The target was an Hpt domain-containing protein from a Vulcanimicrobiota bacterium.

Target sequence: MQSFDREKALKTFGSADVLREAGAVYLAEAEGMFGQLRQAAETRDFEALREKAHWIKGGMVYLHATPAAETARAIEQAAKDGEESTLDPLVEQLGQQMAALGRALSQEVAR

Starting antibody Fv, with heavy (HC) and light (LC) chains each numbered sequentially: VH: EVKLLESGPGLVAPSESLSITCTISGFSLSLMGTSWIRQPPGKGLEWLGVIFASGTTFFNSLFKSRLSITRDNSKSQVFLEMDSLQTDDTAMYYCAKLEFLRMKFYWGQGTSVTVSS VL: EIVMTQSPKFMSTSIGDRVNITCKATQNVDPGVTWYQQKPGQSPQALIFLASDRATGVPARFTGSGSGTDFTLTINNVKSEDLADYFCLQDDQSPLTFGSGTKLEIK

The predicted pose of the binder on its target:
Amino acid sequence: MQSFDREKALKTFGSADVLREAGAVYLAEAEGMFGQLRQAAETRDFEALREKAHWIKGGMVYLHATPAAETARAIEQAAKDGEESTLDPLVEQLGQQMAALGRALSQEVAR
Amino acid sequence: EVKLLESGPGLVAPSESLSITCTISGFSLSLMGTSWIRQPPGKGLEWLGVIFASGTTFFNSLFKSRLSITRDNSKSQVFLEMDSLQTDDTAMYYCAKLEFLRMKFYWGQGTSVTVSS
Amino acid sequence: EIVMTQSPKFMSTSIGDRVNITCKATQNVDPGVTWYQQKPGQSPQALIFLASDRATGVPARFTGSGSGTDFTLTINNVKSEDLADYFCLQDDQSPLTFGSGTKLEIK
Repeated sequence: MQSFDREKALKTFGSADVLREAGAVYLAEAEGMFGQLRQAAETRDFEALREKAHWIKGGMVYLHATPAAETARAIEQAAKDGEESTLDPLVEQLGQQMAALGRALSQEVAR
Repeated sequence: EVKLLESGPGLVAPSESLSITCTISGFSLSLMGTSWIRQPPGKGLEWLGVIFASGTTFFNSLFKSRLSITRDNSKSQVFLEMDSLQTDDTAMYYCAKLEFLRMKFYWGQGTSVTVSS
Repeated sequence: EIVMTQSPKFMSTSIGDRVNITCKATQNVDPGVTWYQQKPGQSPQALIFLASDRATGVPARFTGSGSGTDFTLTINNVKSEDLADYFCLQDDQSPLTFGSGTKLEIK
């Protein structure tokens, strides 16, 4: 299973050079993005959780990282609904998916 | 905080060239590409082109023959050059950067360019 | 490159009305459509990202919809402050391309 669709990402960014630049941005920002989401989830700050999930979802869509984008959407919806029962598993799943994406994009940056 | 400021000549005679500087202050790794966008009076936005950190450029095909986009990283500046201006090139000219992970353009305030005799 | 055909070019409406502005892409760009609002004398501001996701601080009366090649910005219960130009942008594929714009006037 691919963490992102590289062929679609190449269309979005226009060239491999620009995709590597996007990958470098992800690698620089991803830990902070996820950390903010995790903290909002831990404190049950649903407004912040919704905002951080929305933010992460958008970036994943542009990278064509569908697994992480879907999980971020599910977290955003849980925050809107005040649904706590699925939240911790979803946050853990997103963390794993973002880490896998980071490994794939590290390979792209190294090309 | 990242800020963008356009600096241009204000008034240009027909058939002359336009040079506009975008000065970028502050820094964010999350911002990609510097786009040039213009808006003629009473009309819509026209995307002109973009330059990325790699030096890769893309141009709007309608303007490609007249445009050059370059940069000076030591000064944090991006330059738009446009040749053979006519009165319909009168517009507000903006530079903008995209924070793609947050999907938000950061726009400069724009600089007005009038092409008139 | 992808052409975004926006309509109408001009619309005159009354406070309280519902307004629909459409953009049609020459290729599937779903969901990479952003809607901008530009009030007189101001830089453009994003309203809707990814076809339907409202930007922070944007009132709920603005909604985005559509898929594939066809996208709509809806303004419910139009207010006087909605006097602006509105633009779609496809940001799915380089080069990025804007729609031609819609000027909204309030009677």

All structures and binding outcomes here were predicted, and none was measured by experiment.

## Variant 1

HC Arg102 in CDR-H3, which lay against target Trp55, was changed to Gln. Relative to the parent sequence, the variant was predicted to bind about the same, and it was not kept. Gln only grazed Trp55, suggesting that this contact contributed little.

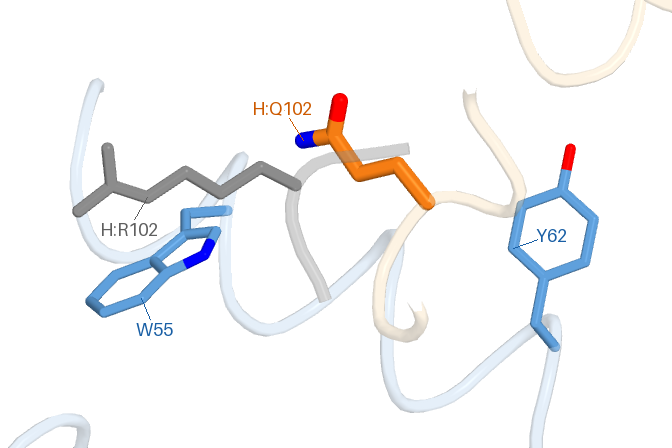
HC Arg102 to Gln near target Trp55 and Tyr62, with the old binder overlaid on the new pose (old side chain gray, new orange, target blue). Only one of the repeated predictions is pictured each time, with dashes for its possible hydrogen bonds; the text goes by what most predictions agree on, which may be fewer bonds.

## Variant 2

LC Leu50 in CDR-L2, which touched target Val61 and Tyr62, became Met. This left predicted binding essentially unchanged, and Leu stayed. Met touched target Gly58 and Val61, apparently trading one nonpolar contact for another.

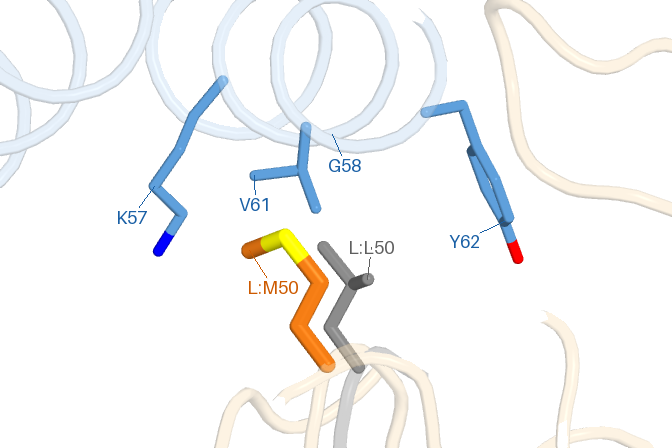
LC Leu50 to Met, with target Gly58, Val61 and Tyr62.

## Variant 3

LC Asp53, which touched target His54 and formed a salt bridge with target Lys57, became Asn. The modelled interaction roughly matched that of the parent sequence, which was retained. Asn still touched His54 and hydrogen-bonded to Lys57, so the charge seemed dispensable.

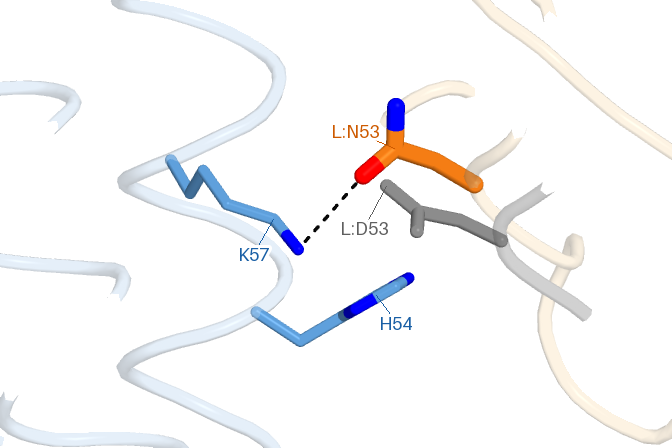
LC Asp53 to Asn, with target His54 and Lys57.

## Variant 4

HC Leu29 to Pro was paired with HC Met103 to Gln. Leu29 had skimmed target Val25, Ala28 and Glu29, while Met103 had rested on target Gly58 and Tyr62. Afterward, the binder was expected to hold the target more tightly, and it became the parent sequence. Pro29 grazed Glu29, Gln103 touched Tyr62, and HC Thr56 replaced HC Ala53 in hydrogen-bonding to target Glu21. These shifts neither explained the gain nor singled out one substitution.

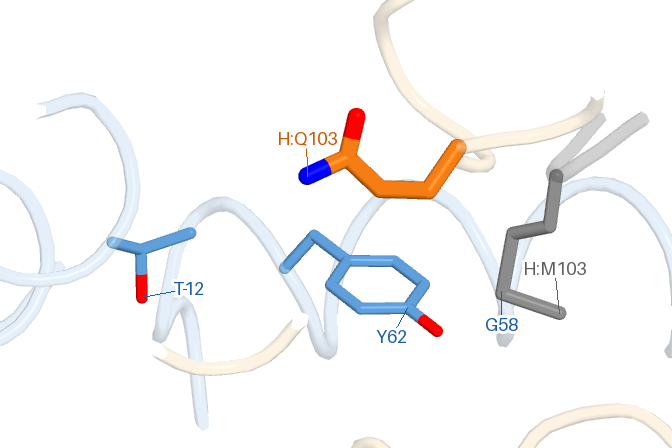
HC Met103 to Gln, with target Gly58 and Tyr62.

## Variant 5

HC Leu98 in CDR-H3, which had no lasting contact with the target, became Phe. Predicted binding improved on the parent sequence, and Phe98 was carried forward. Its ring met target Tyr62, and the backbones of HC Ala53 and Ser54 hydrogen-bonded to target Glu21. The larger, aromatic side chain probably bridged a gap that Leu had left.

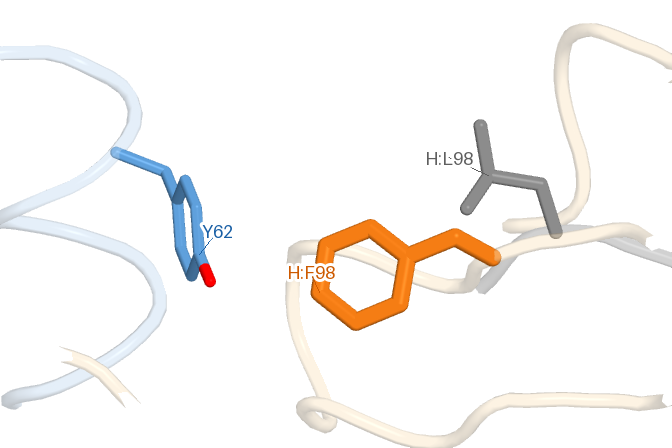
HC Leu98 to Phe, with target Tyr62.

## Variant 6

HC Phe100, nestled against target Phe13, Ala22, Val25, Tyr62 and Leu63, became Leu. This made the binder neither more nor less potent in the prediction, and Phe stayed. Leu kept all those partners except Leu63, and evidently covered enough of this hydrophobic patch.

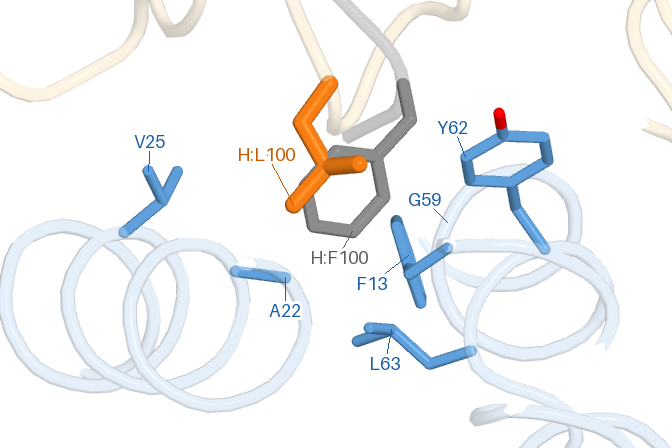
HC Phe100 to Leu, with target Phe13, Ala22, Val25, Tyr62 and Leu63.

## Variant 7

The substitutions were HC Pro29 to Lys, HC Arg102 to Phe and LC Ser94 to Met. Pro29 had touched target Glu29, Arg102 had by now formed a salt bridge with it, and Ser94 had hydrogen-bonded to the backbone of target Lys11 and Thr12. Carrying all three, the binder formed a stronger computed interaction and became the parent sequence.

Lys29 touched Glu29, Phe102 lay on target Glu29 and Met33, and Met94 only brushed target residues 11–14. Nonpolar packing by Phe102 and a positive charge near Glu29 may have helped, but neither was tested alone.

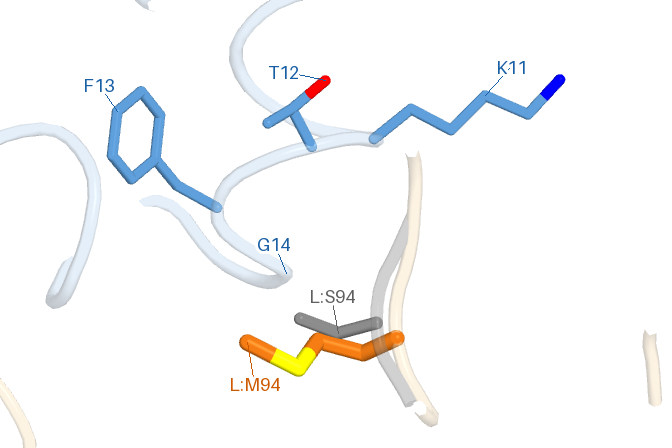
LC Ser94 to Met, with target Lys11, Thr12, Phe13 and Gly14.

## Variant 8

HC Ser30 to Ala was combined with LC Thr34 to Glu and LC Asp91 to Lys. All three original residues made only glancing contacts: Ser30 with target Val25 and Glu29, Thr34 with target Tyr62, and Asp91 with target Thr12 and Tyr62. The variant was predicted to hold the target more loosely and was dropped.

Ala30 behaved like Ser, Glu34 hydrogen-bonded to Tyr62, and Lys91 grazed only Thr12. Lost contacts elsewhere, including that of HC Gln103 with target Trp55, may have outweighed the new bond.

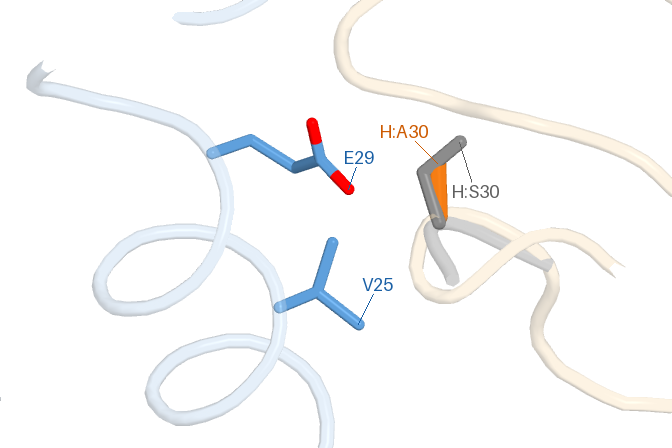
HC Ser30 to Ala, with target Val25 and Glu29.

## Variant 9

LC Asp91 in CDR-L3, at the fringe of target Thr12 and Tyr62, was changed on its own to Leu. Relative to the parent sequence, predicted binding was worse, so Asp stayed. Leu grazed only Thr12. Asp had hydrogen-bonded to Tyr62 in earlier models, which Leu could not do, but the immediate contacts did not account for the loss.

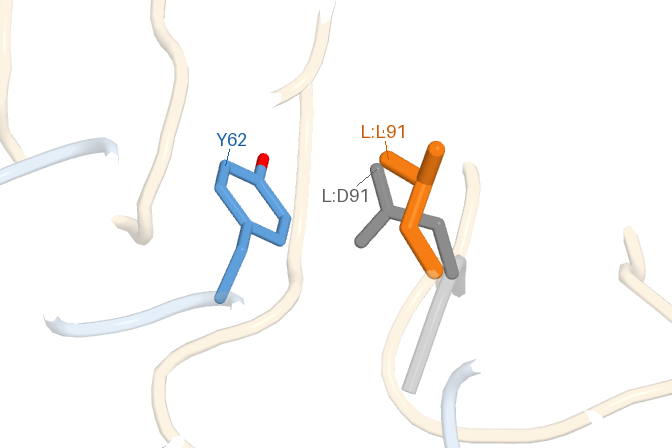
LC Asp91 to Leu, with target Tyr62.

## Variant 10

HC Phe98 to Leu accompanied LC Asp91 to Asn and LC Met94 to Gln. Phe98 had rested on target Tyr62, Asp91 had skimmed target Thr12 and Tyr62, and Met94 had brushed target residues 11–14. Together they rendered the binder far less potent in the prediction and were discarded.

Leu98 scarcely reached Tyr62, while Asn91 and Gln94 kept the same faint contacts. Undoing the gain of variant 5 probably contributed, although the LC substitutions could have added to the loss.

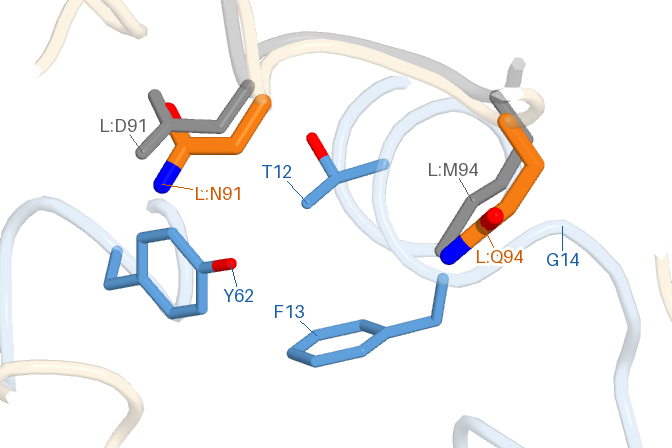
LC Met94 to Gln and Asp91 to Asn, with target Thr12, Phe13, Gly14 and Tyr62.

## Variant 11

The substitutions were HC Ser54 to Lys, HC Phe58 to Asp and HC Phe102 to Trp. Ser54 had hydrogen-bonded to target Glu21, Phe58 had touched target Gly14, and Phe102 had covered target Glu29 and Met33. The modelled interaction was about as strong as that of the parent sequence, which was retained.

Lys54 kept the backbone bond to Glu21, and Asp58 hardly met Gly14. Trp102 hydrogen-bonded to Glu29 and touched target Met33 and Trp55. Gains and losses may have cancelled.

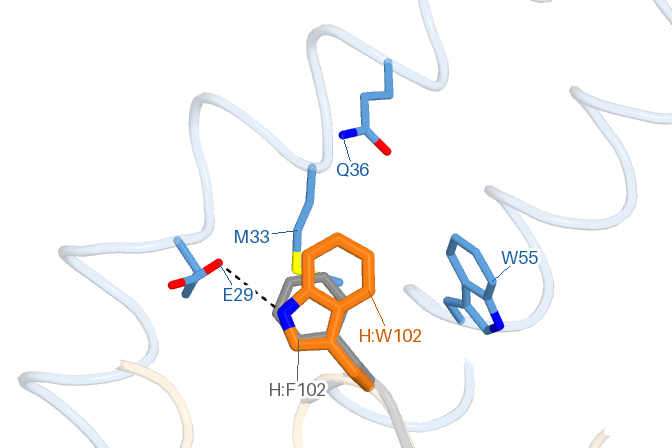
HC Phe102 to Trp, with target Glu29, Met33 and Trp55.

## Variant 12

HC Phe58 to Trp was joined by HC Phe100 to Met and HC Leu101 to Pro. Phe58 had touched target Gly14, Phe100 had filled the hydrophobic patch, and Leu101 had contacted target Val25, Tyr26, Glu29, Met33 and Gly59. Afterward, the binder was expected to hold on far more loosely, and it was set aside.

Trp58 still touched Gly14, but Met100 kept only Val25 and Pro101 only Gly59. Losing so much CDR-H3 packing was the likely cause, perhaps because proline constrained the loop.

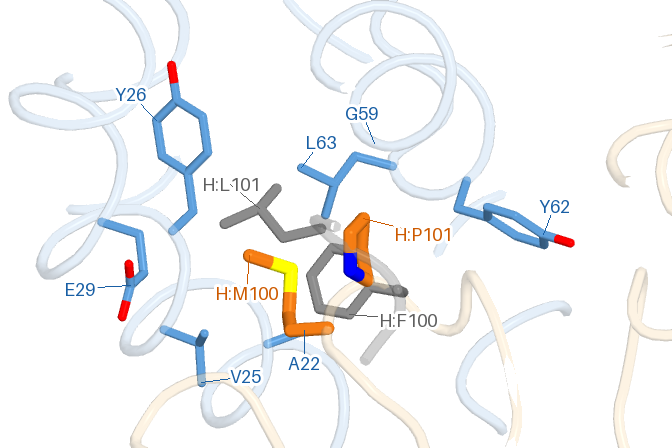
HC Leu101 to Pro and Phe100 to Met, with target Ala22, Val25, Tyr26, Gly59 and Tyr62.

## Variant 13

LC Leu50 to Gly was paired with LC Arg54 to His. Leu50 had touched target Gly58, Val61 and Tyr62, and the Arg54 backbone had hydrogen-bonded to target His54. Predicted binding was similar to that of the parent sequence, and neither substitution was kept. Gly50 only grazed Tyr62, while the backbone bond survived. As in variant 2, the side chain at LC 50 seemed to matter little.

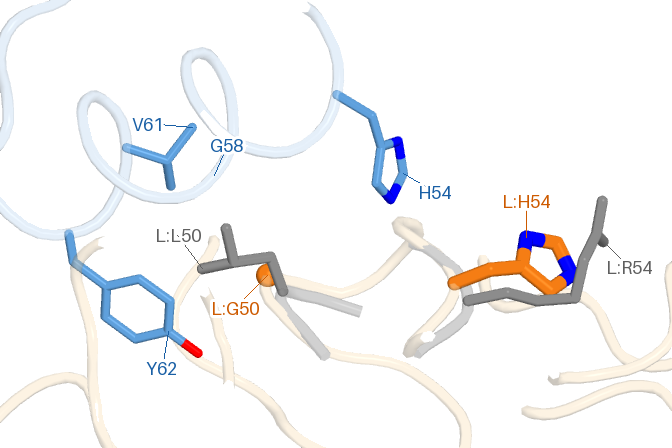
LC Leu50 to Gly and Arg54 to His, with target His54, Gly58, Val61 and Tyr62.

## Variant 14

The substitutions were HC Ser30 to Thr, HC Leu101 to Phe and LC Gln93 to Gly. Ser30 had skimmed target Val25 and Glu29, Leu101 had lain between target Val25 and Gly59, and Gln93 had touched target Lys11. The set sharply reduced predicted potency and was dropped.

Thr30 pressed closer to its partners, Phe101 exchanged Val25 for target Met60, and Gly93 barely reached Lys11. HC Gln103 lost a hydrogen bond to the target Trp55 backbone. The bulkier Phe may have displaced CDR-H3, though its effect was not isolated.

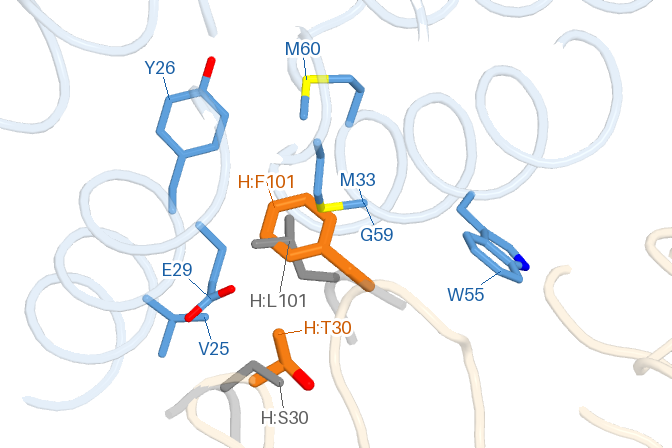
HC Leu101 to Phe and Ser30 to Thr, with target Val25, Glu29, Met33, Trp55 and Met60.

## Variant 15

HC Gln103, which hydrogen-bonded to the backbone of target Trp55 and touched Trp55 and target Gly58, became Leu. Carrying Leu, the binder formed a weaker computed interaction, so Gln stayed. Leu touched target Gly58 and Tyr62, as the original Met had, but made no hydrogen bond. This position appeared to suit a polar amide.

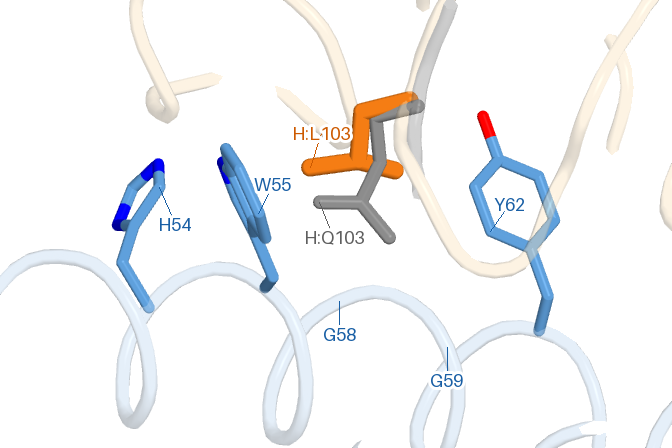
HC Gln103 to Leu, with target Trp55, Gly58 and Tyr62.

## The final design

Variant 7 was the best overall and was predicted to bind far better than the starting antibody. It carried HC Leu29 to Lys, Leu98 to Phe, Arg102 to Phe and Met103 to Gln, plus LC Ser94 to Met.

Final sequence: VH: EVKLLESGPGLVAPSESLSITCTISGFSKSLMGTSWIRQPPGKGLEWLGVIFASGTTFFNSLFKSRLSITRDNSKSQVFLEMDSLQTDDTAMYYCAKFEFLFQKFYWGQGTSVTVSS VL: EIVMTQSPKFMSTSIGDRVNITCKATQNVDPGVTWYQQKPGQSPQALIFLASDRATGVPARFTGSGSGTDFTLTINNVKSEDLADYFCLQDDQMPLTFGSGTKLEIK

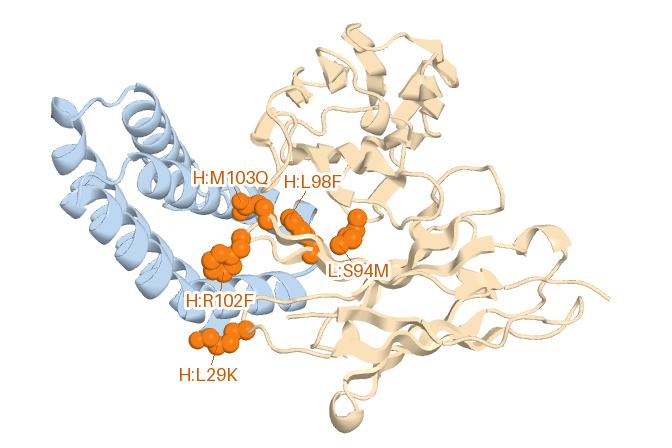
The final complex, with the target pale blue, the binder pale orange and the substituted side chains as orange spheres.

The predictions favored an interface built on CDR-H3: an aromatic ring at HC 98 against target Tyr62, Phe or Leu at HC 100 on the hydrophobic patch, and Gln at HC 103 beside the target Trp55 backbone. Leu at HC 101 and Phe or Trp at HC 102 accompanied the best predicted binding, near target Glu29 and Met33. Around this core, HC Met32 added nonpolar packing and the CDR-H2 backbone hydrogen-bonded to target Glu21, while LC 50, 53 and 54 tolerated the changes tried.

The predictions disfavored Leu at HC 98 or 103. They also argued for keeping LC Asp91, since every variant replacing it fared worse, although only Leu was tested alone. Pro and Phe at HC 101 warranted caution, as each appeared in a combination with a large predicted loss.